Target, a CASTOR ACT domain-containing protein from Methanomassiliicoccales: MILHRSAPLYLHRLRPGDVLPEDRLAVIDEGDEVTVISGRAGGSGPYARITLGPFRLDLVGIMARASSALAREGIPIFVISSYRYDHILVPLERAEEAVRCLASIGLDED

Starting nanobody, numbered sequentially along the chain: EVKLVESGGGLVQPGGSLRLSCAASGFSGKIFYMGWYRQTPGKQRDLVADIFGDGSTNYGDSVKGRFTISRDNTKNTVYLQMNSLKPEDTAVYYCAAESEDSEPRLYWGQGTQVTVSS

Predicted starting complex, target first:
């Protein structure tokens, strides 16, 4: 299990049909608005990105443990899961606190 | 081997200027993110400024208007021009970078000390 801090991300609210940035991490299309998560500055952010993985898709319970631990510390999160990674977004000013919190439950770097 | 080497730190009087440099080597892909962070004892690293491959930048509120980040993509080097320095800018300054063809993680330099005192 590998935990790393990755480059910060920003959340952008776009309208349907707006041009998506090429460096986007995720797109969530609500029909009447589009949320884009990308490295491009602007919108809401910056958020530290804490990347867990790589994982198999059938792994169970890791995010439940991580999110519960962060919630107990009052750290707001956004989570994006990809094929191999889970990306937890936290306010940038809470990043090292979040990493310590995850380390305390056995999710540490290395 | 990925390496980030900071330079340009030192002792300076309030109101003075310093220019930090960070040279990145050993990355196999394009470095799409470079940033400067700073840390005082007992506190976490705070974002000072960062710059993305598309040239977009962000600055911490306490340094806006005084600091300027720039990069030279041909040398994989990021610079931080620090003007109008204040005692509260005293910290260890760390360079961070991430490339597009590595696992998603920041790499960090060893840090360079900046001390602003009269």
């Amino acid at each position: 299990m590998i935990l790393h801090r990755s480059a910060p991300l920003y959340l952008h609210r776009l309208r349907p049909g707006d041009v998506l940035p090429e460096d986007r991490l995720a797109v969530i299309d609500e029909g009447d608005e589009v949320t884009v998560i990308s490295g491009r500055a602007g919108g809401s952010g910056p958020y530290a990105r804490i990347t867990l993985g790589p994982f198999r898709l059938d792994l169970v319970g890791i995010m439940a443990r991580a999110s519960s631990a962060l919630a107990r510390e009052g750290i707001p999160i956004f989570v994006i899961s990809s094929y191999r990674y889970d990306h937890i977004l936290v306010p940038l000013e809470r990043a090292e606190e979040a990493v310590r919190c995850l380390a305390s439950i056995g999710l540490d770097e290395d | 081997e990925v390496k980030l080497v900071e330079s340009g730190g030192g002792l300076v009087q309030p109101g003075g200027s310093l220019r930090l440099s960070c040279a990145a080597s050993g990355f196999s892909g394009k470095i799409f993110y470079m940033g400067w962070y700073r840390q005082t004892p007992g506190k976490q690293r705070d974002l000072v400024a960062d710059i993305f491959g598309d040239g977009s930048t962000n600055y911490g509120d306490s340094v806006k208007g005084r600091f300027t980040i720039s990069r030279d993509n041909t040398k994989n080097t990021v610079y931080l021009q620090m003007n109008s320095l204040k005692p509260e800018d005293t910290a260890v300054y760390y360079c961070a970078a991430e490339s597009e063809d590595s696992e998603p993680r920041l790499y960090w330099g060893q840090g360079t000390q900046v001390t602003v005192s009269s």

Nothing here has been assayed; every structure and every effect on binding is a model's prediction.

The variant with D to W at position 54, in CDR2, is predicted to be a poorer binder than the starting design, which remains the baseline. D54 forms a salt bridge with target R40, although it also lies near the like-charged target D23. The variant has no reliable pose; the lost charge pair and the added bulk are both possible causes.

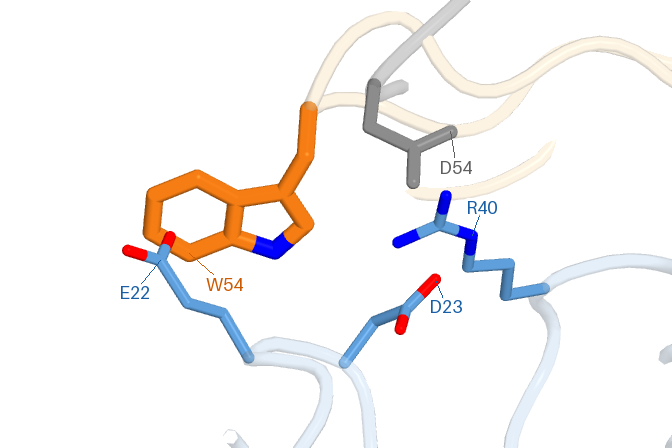
D to W at position 54 beside target E22, D23 and R40, with the old side chain gray, the new one orange and target residues blue. Each close-up shows one of several predicted models, with close polar atoms joined by dashes; the text goes by what most predictions agree on, which may be fewer bonds.

Once L to D at position 106 is introduced in CDR3, the modelled interaction weakens. L106 pairs backbone to backbone with target R5 and lies against target R5, S6 and A7. With aspartate the binder cannot be placed with confidence, perhaps because a charged side chain gives up that packing and is costly to bury.

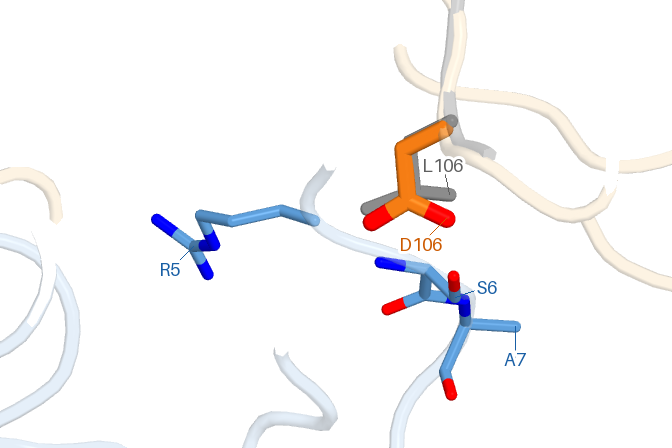
L to D at position 106, overlaid on the baseline pose, with target R5, S6 and A7.

Following R to L at position 105, in CDR3, the target is expected to be bound less well. R105 rests against target H4, and the leucine variant finds no dependable pose. A shorter, purely hydrophobic side chain seems a poor substitute here.

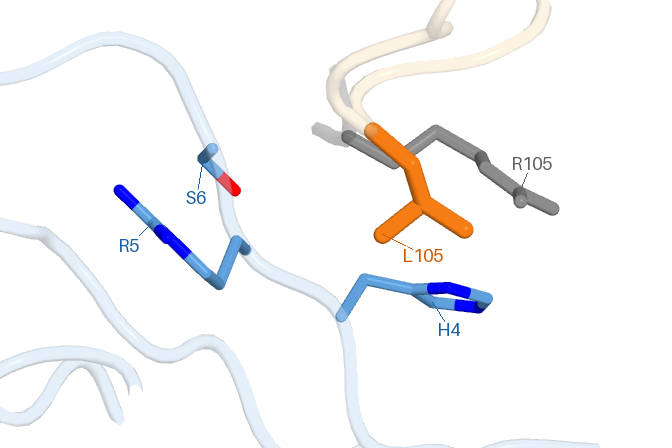
R to L at position 105, overlaid on the baseline pose, with target H4, R5 and S6.

For F to A at position 52 with S to N at position 56, both in CDR2, the prediction is looser binding than the baseline. F52 covers target G39, while S56 only grazes target R40. Losing the ring is a plausible cause, but the variant's pose is uncertain and neither replacement is tested alone.

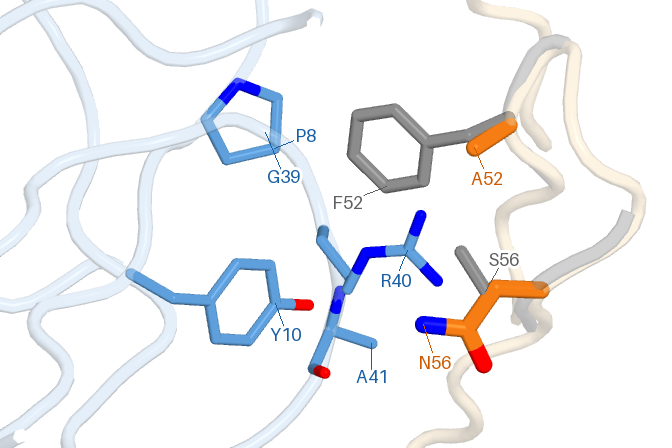
F to A at position 52 and S to N at position 56, overlaid on the baseline pose, with target P8, Y10, G39 and R40.

The variant with P to V at position 104, in CDR3, behaves as a compromised binder in the model. P104 sits against target Y85 and H87, and its backbone hydrogen-bonds to target S6. Valine yields no trustworthy pose, suggesting that proline's rigid ring helps shape the loop for these contacts.

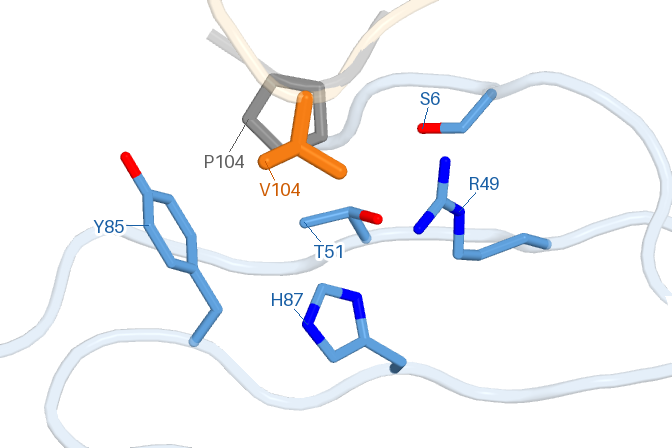
P to V at position 104, with target S6, Y85 and H87.

Once D to F at position 50 is introduced in CDR2, the predicted interaction strengthens, and this variant becomes the baseline. D50 hardly reaches target P8, whereas F50 packs against target P8, Y10 and P46. These rings offer a largely nonpolar surface that probably suits a phenyl group better than a carboxylate. Elsewhere, binder F52 gains contact with target L9, and framework Q44 loses its hydrogen bonds to the backbone of target L92 and E93.

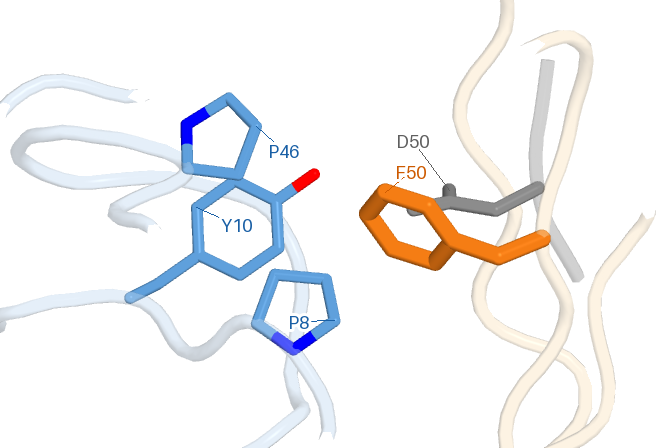
D to F at position 50, with target P8, Y10 and P46.

Following E to W at position 100, in CDR3, computed binding is far worse than the baseline's. E100 lies near the like-charged target D23, so removing its charge might seem helpful, yet the variant cannot be reliably placed. The contacts do not explain the loss.

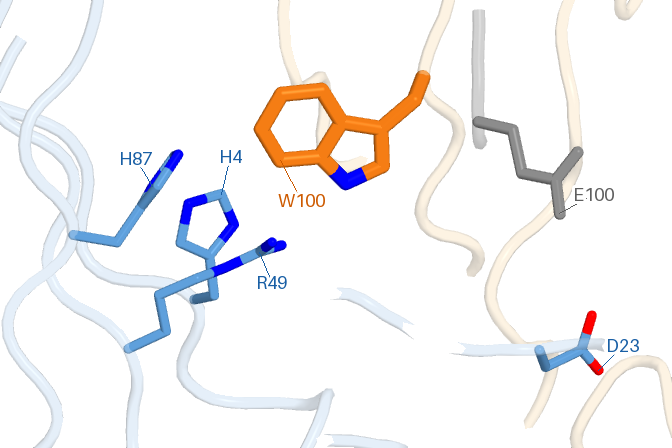
E to W at position 100, with target H4, D23, R49 and H87.

For F to W at position 32, in CDR1, the prediction is tighter binding, and the replacement joins F50 in the baseline. F32 touches target A7 and D23; W32 lies against target L9, D23 and R24. The larger ring probably covers more of this loop, outweighing a lost backbone hydrogen bond from binder P104 to target T51.

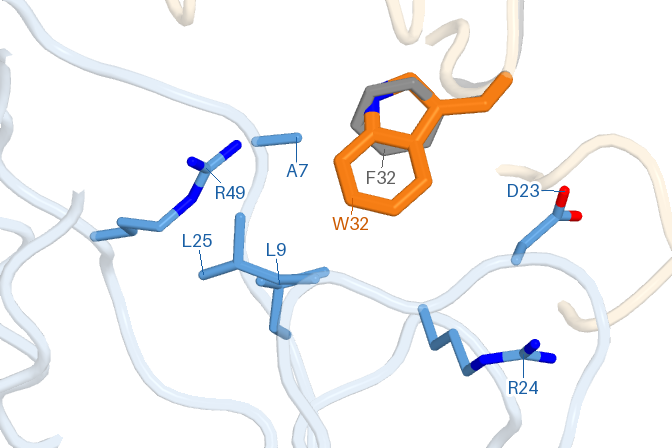
F to W at position 32, with target A7, L9, D23 and R24.

The variant with E to R at position 98, in CDR3, is modelled as a severely compromised binder. E98 forms a salt bridge with target R49, and it both touches target A7 and hydrogen-bonds to its backbone. Arginine would set a positive charge against another, which may be why no credible pose emerges.

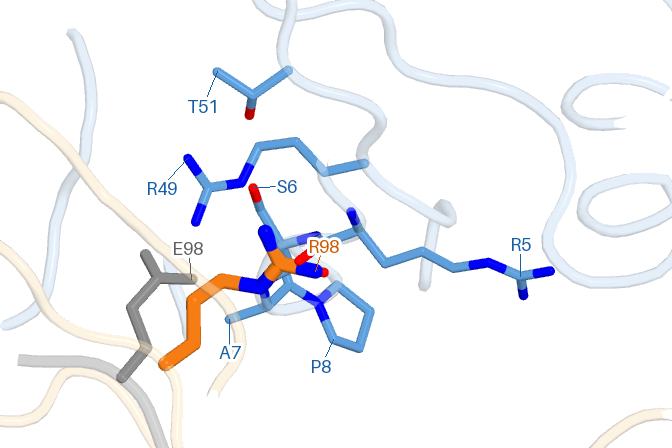
E to R at position 98, overlaid on the baseline pose, with target S6, A7 and R49.

Once N to Y at position 58 in CDR2 and E to W at position 100 in CDR3 are introduced together, the predicted interaction stays about as strong, and neither is kept. N58 hydrogen-bonds to target Y10 and touches target P46; Y58 gives up the bond and rests on target P8, P46 and L92. W100 replaces a charge near target D23 with packing against target D23 and R24. Tryptophan can therefore be accommodated here, although it is unclear whether binder Y58 or the W32 now in the baseline makes the difference.

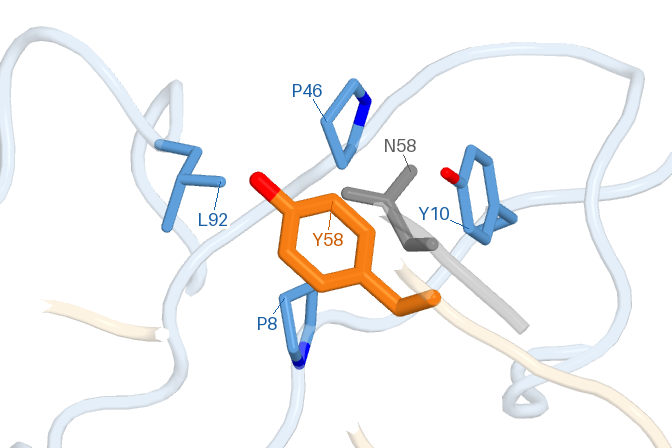
N to Y at position 58, with target P8, Y10, P46 and L92.

Following F to Y at position 52 in CDR2 and D to K at position 101 in CDR3, the target is expected to be bound about as well as before, so the baseline stands. Y52 keeps the ring's contacts with target L9 and G39 and adds a hydrogen bond to the backbone of target P8, with no evident net benefit. Neither side chain at position 101 engages the target consistently.

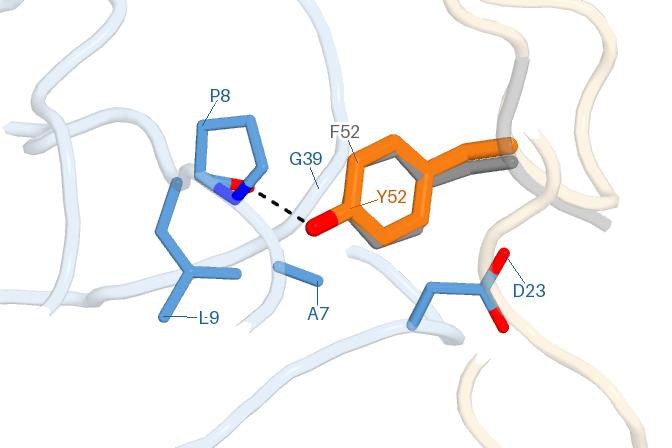
F to Y at position 52, with target P8, L9 and G39.

For Y to M at position 33, in CDR1, the model points to much looser binding. Y33 lies over target A7 and P8, and the methionine variant has no settled pose. A flexible chain probably cannot stand in for the flat ring on this stretch.

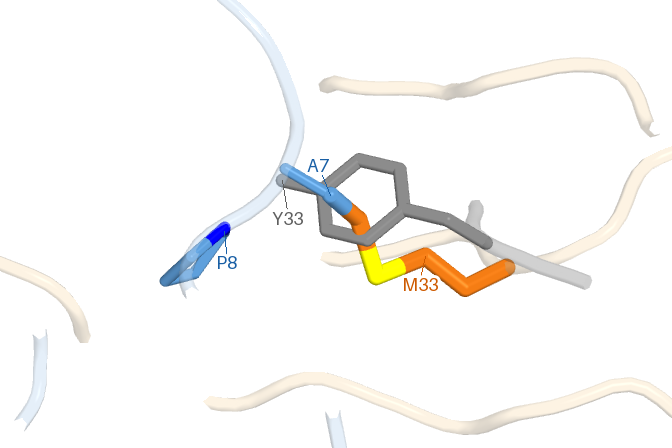
Y to M at position 33, with target A7 and P8.

The variant with F to Y at position 50 is predicted to be a weaker binder. F50 contacts target P8, Y10 and P46, but Y50 retains only P8, and binder S56 loses a hydrogen bond to the backbone of target A41. The added hydroxyl may be too polar or too bulky for this patch.

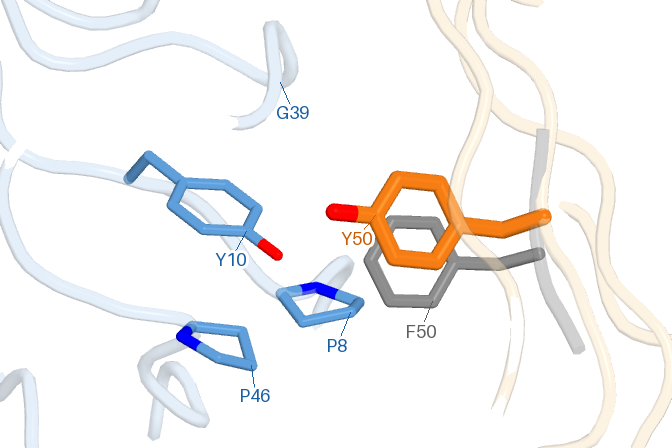
F to Y at position 50, with target P8, Y10, G39 and P46.

Once N to I at position 58 and S to N at position 102, in CDR2 and CDR3, are introduced, the modelled interaction strengthens, and both enter the baseline. I58 drops the hydrogen bond to target Y10 and packs against target P8 as well as P46, a sensible match for a nonpolar side chain. S102 hydrogen-bonds to target R84 and, through its backbone, to target Y85, whereas N102 makes no lasting contact. The binder also shifts, bringing its W32 onto target E22 and letting its Y33 reach target L9 and the backbone of target D23. The gain cannot be assigned to either replacement alone.

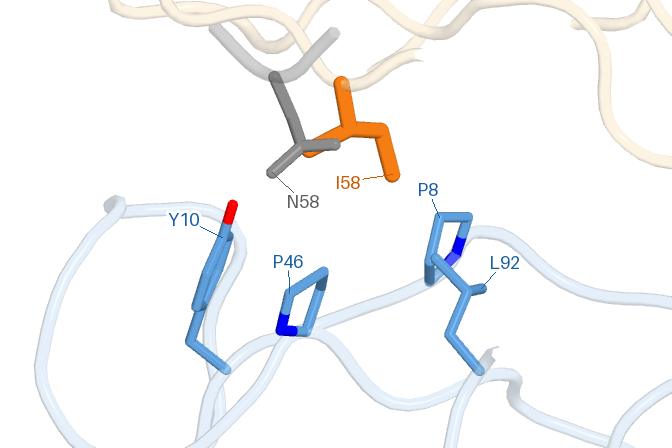
N to I at position 58, with target P8, Y10, P46 and L92.

Following Y to I at position 33 and F to L at position 52, predicted binding falls far below the baseline's. Y33 now touches target A7, L9, D23 and G39 and hydrogen-bonds to both the side chain and backbone of D23; I33 keeps only A7. F52 covers target P8, Y10 and G39, while L52 meets target D23, G39 and R40 in a shifted pose. The smaller aliphatic side chains seem unable to replace the two rings, though their separate effects are unknown.

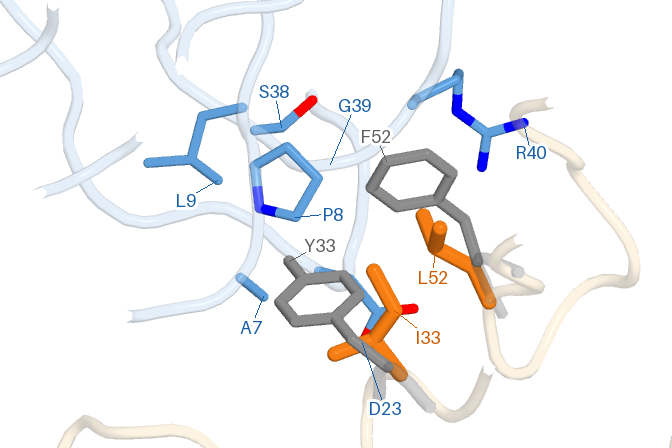
Y to I at position 33 and F to L at position 52, with target A7, P8, L9, D23, G39 and R40.

For W to F at position 32 with I to N at position 58, both returns to starting residues, the prediction is much looser binding. F32 touches target A7 and D23 instead of E22 and D23, and N58 only brushes target Y10 and P46 where I58 rests on P8 and P46. Binder Y33 also loses its hydrogen bonds to target D23, so the pair may help hold it in place.

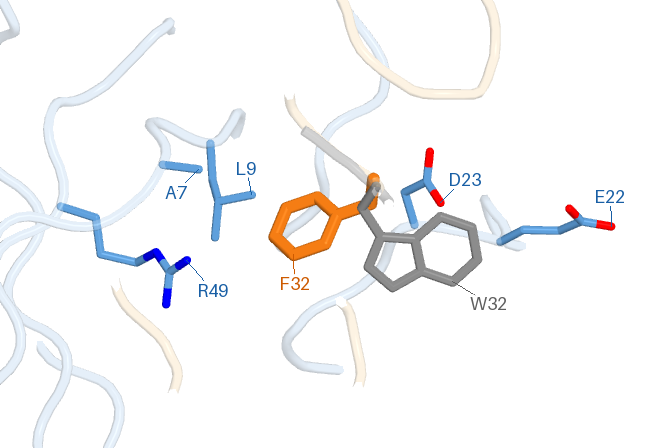
W to F at position 32, with target A7, L9, E22 and D23.

The variant with F to D at position 50, another reversion, behaves as a far poorer binder in the model. F50 now lies against target A7 and P8, while D50 scarcely meets P8. The pose moves, and binder W32 and Y33 lose contact with target E22 and L9 respectively. This supports the idea that the phenyl ring helps seat the whole binder.

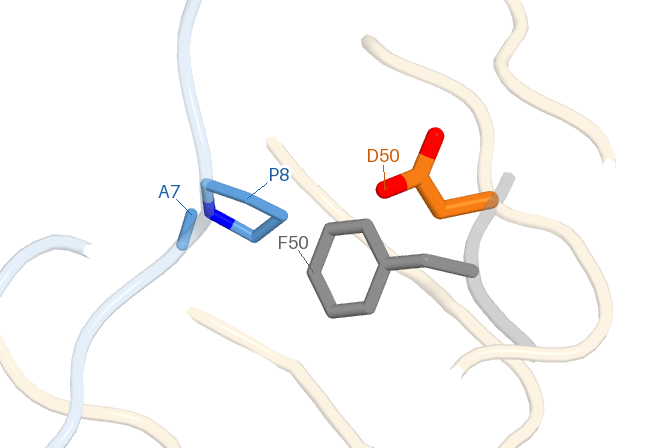
F to D at position 50, with target A7 and P8.

Once E to H at position 98 is introduced, the computed interaction weakens sharply, and no reliable pose remains. E98 still pairs with target R49 and bonds to the backbone of target A7. Since mostly neutral histidine fails as arginine does, losing the carboxylate is the likely common cause.

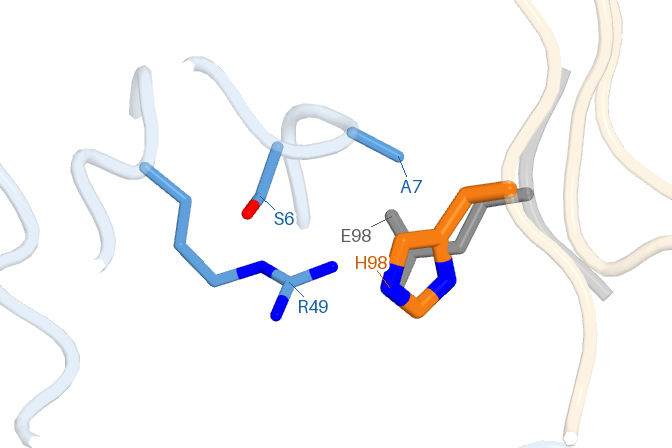
E to H at position 98, overlaid on the baseline pose, with target S6, A7 and R49.

The best design carries F to W at position 32, D to F at position 50, N to I at position 58 and S to N at position 102. It is predicted to bind far better than the starting nanobody, with a confidently modelled interface.

Final nanobody: EVKLVESGGGLVQPGGSLRLSCAASGFSGKIWYMGWYRQTPGKQRDLVAFIFGDGSTIYGDSVKGRFTISRDNTKNTVYLQMNSLKPEDTAVYYCAAESEDNEPRLYWGQGTQVTVSS

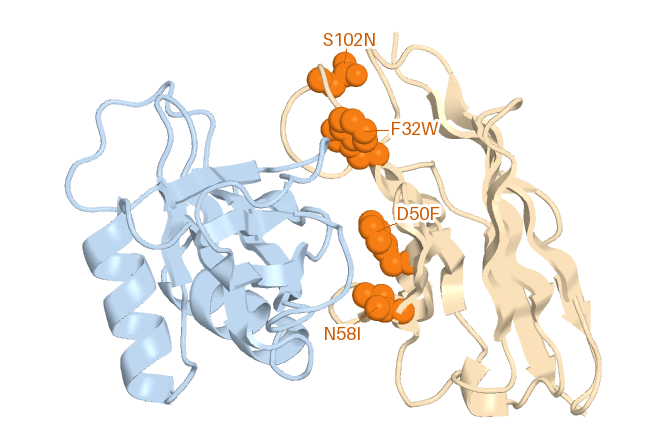
The whole final complex, with the target pale blue, the binder pale orange and the side chains that differ from the start as orange spheres.

The predictions favor a binder that covers target A7, P8, Y10 and P46 with nonpolar side chains. The clearest case is phenylalanine at binder position 50, supported by an aromatic ring at 52 and by isoleucine at 58, whose gain comes only in combination with N102. Toward target E22 and D23, they favor tryptophan at binder position 32 and tyrosine at 33. In CDR3, they favor keeping glutamate at 98 opposite target R49, along with binder P104, R105 and L106 along target H4 to A7. They argue against aspartate or tyrosine at binder position 50, aliphatic side chains at 33, tryptophan in place of the salt-bridging D54, aspartate at 106 and loss of the acid at 98.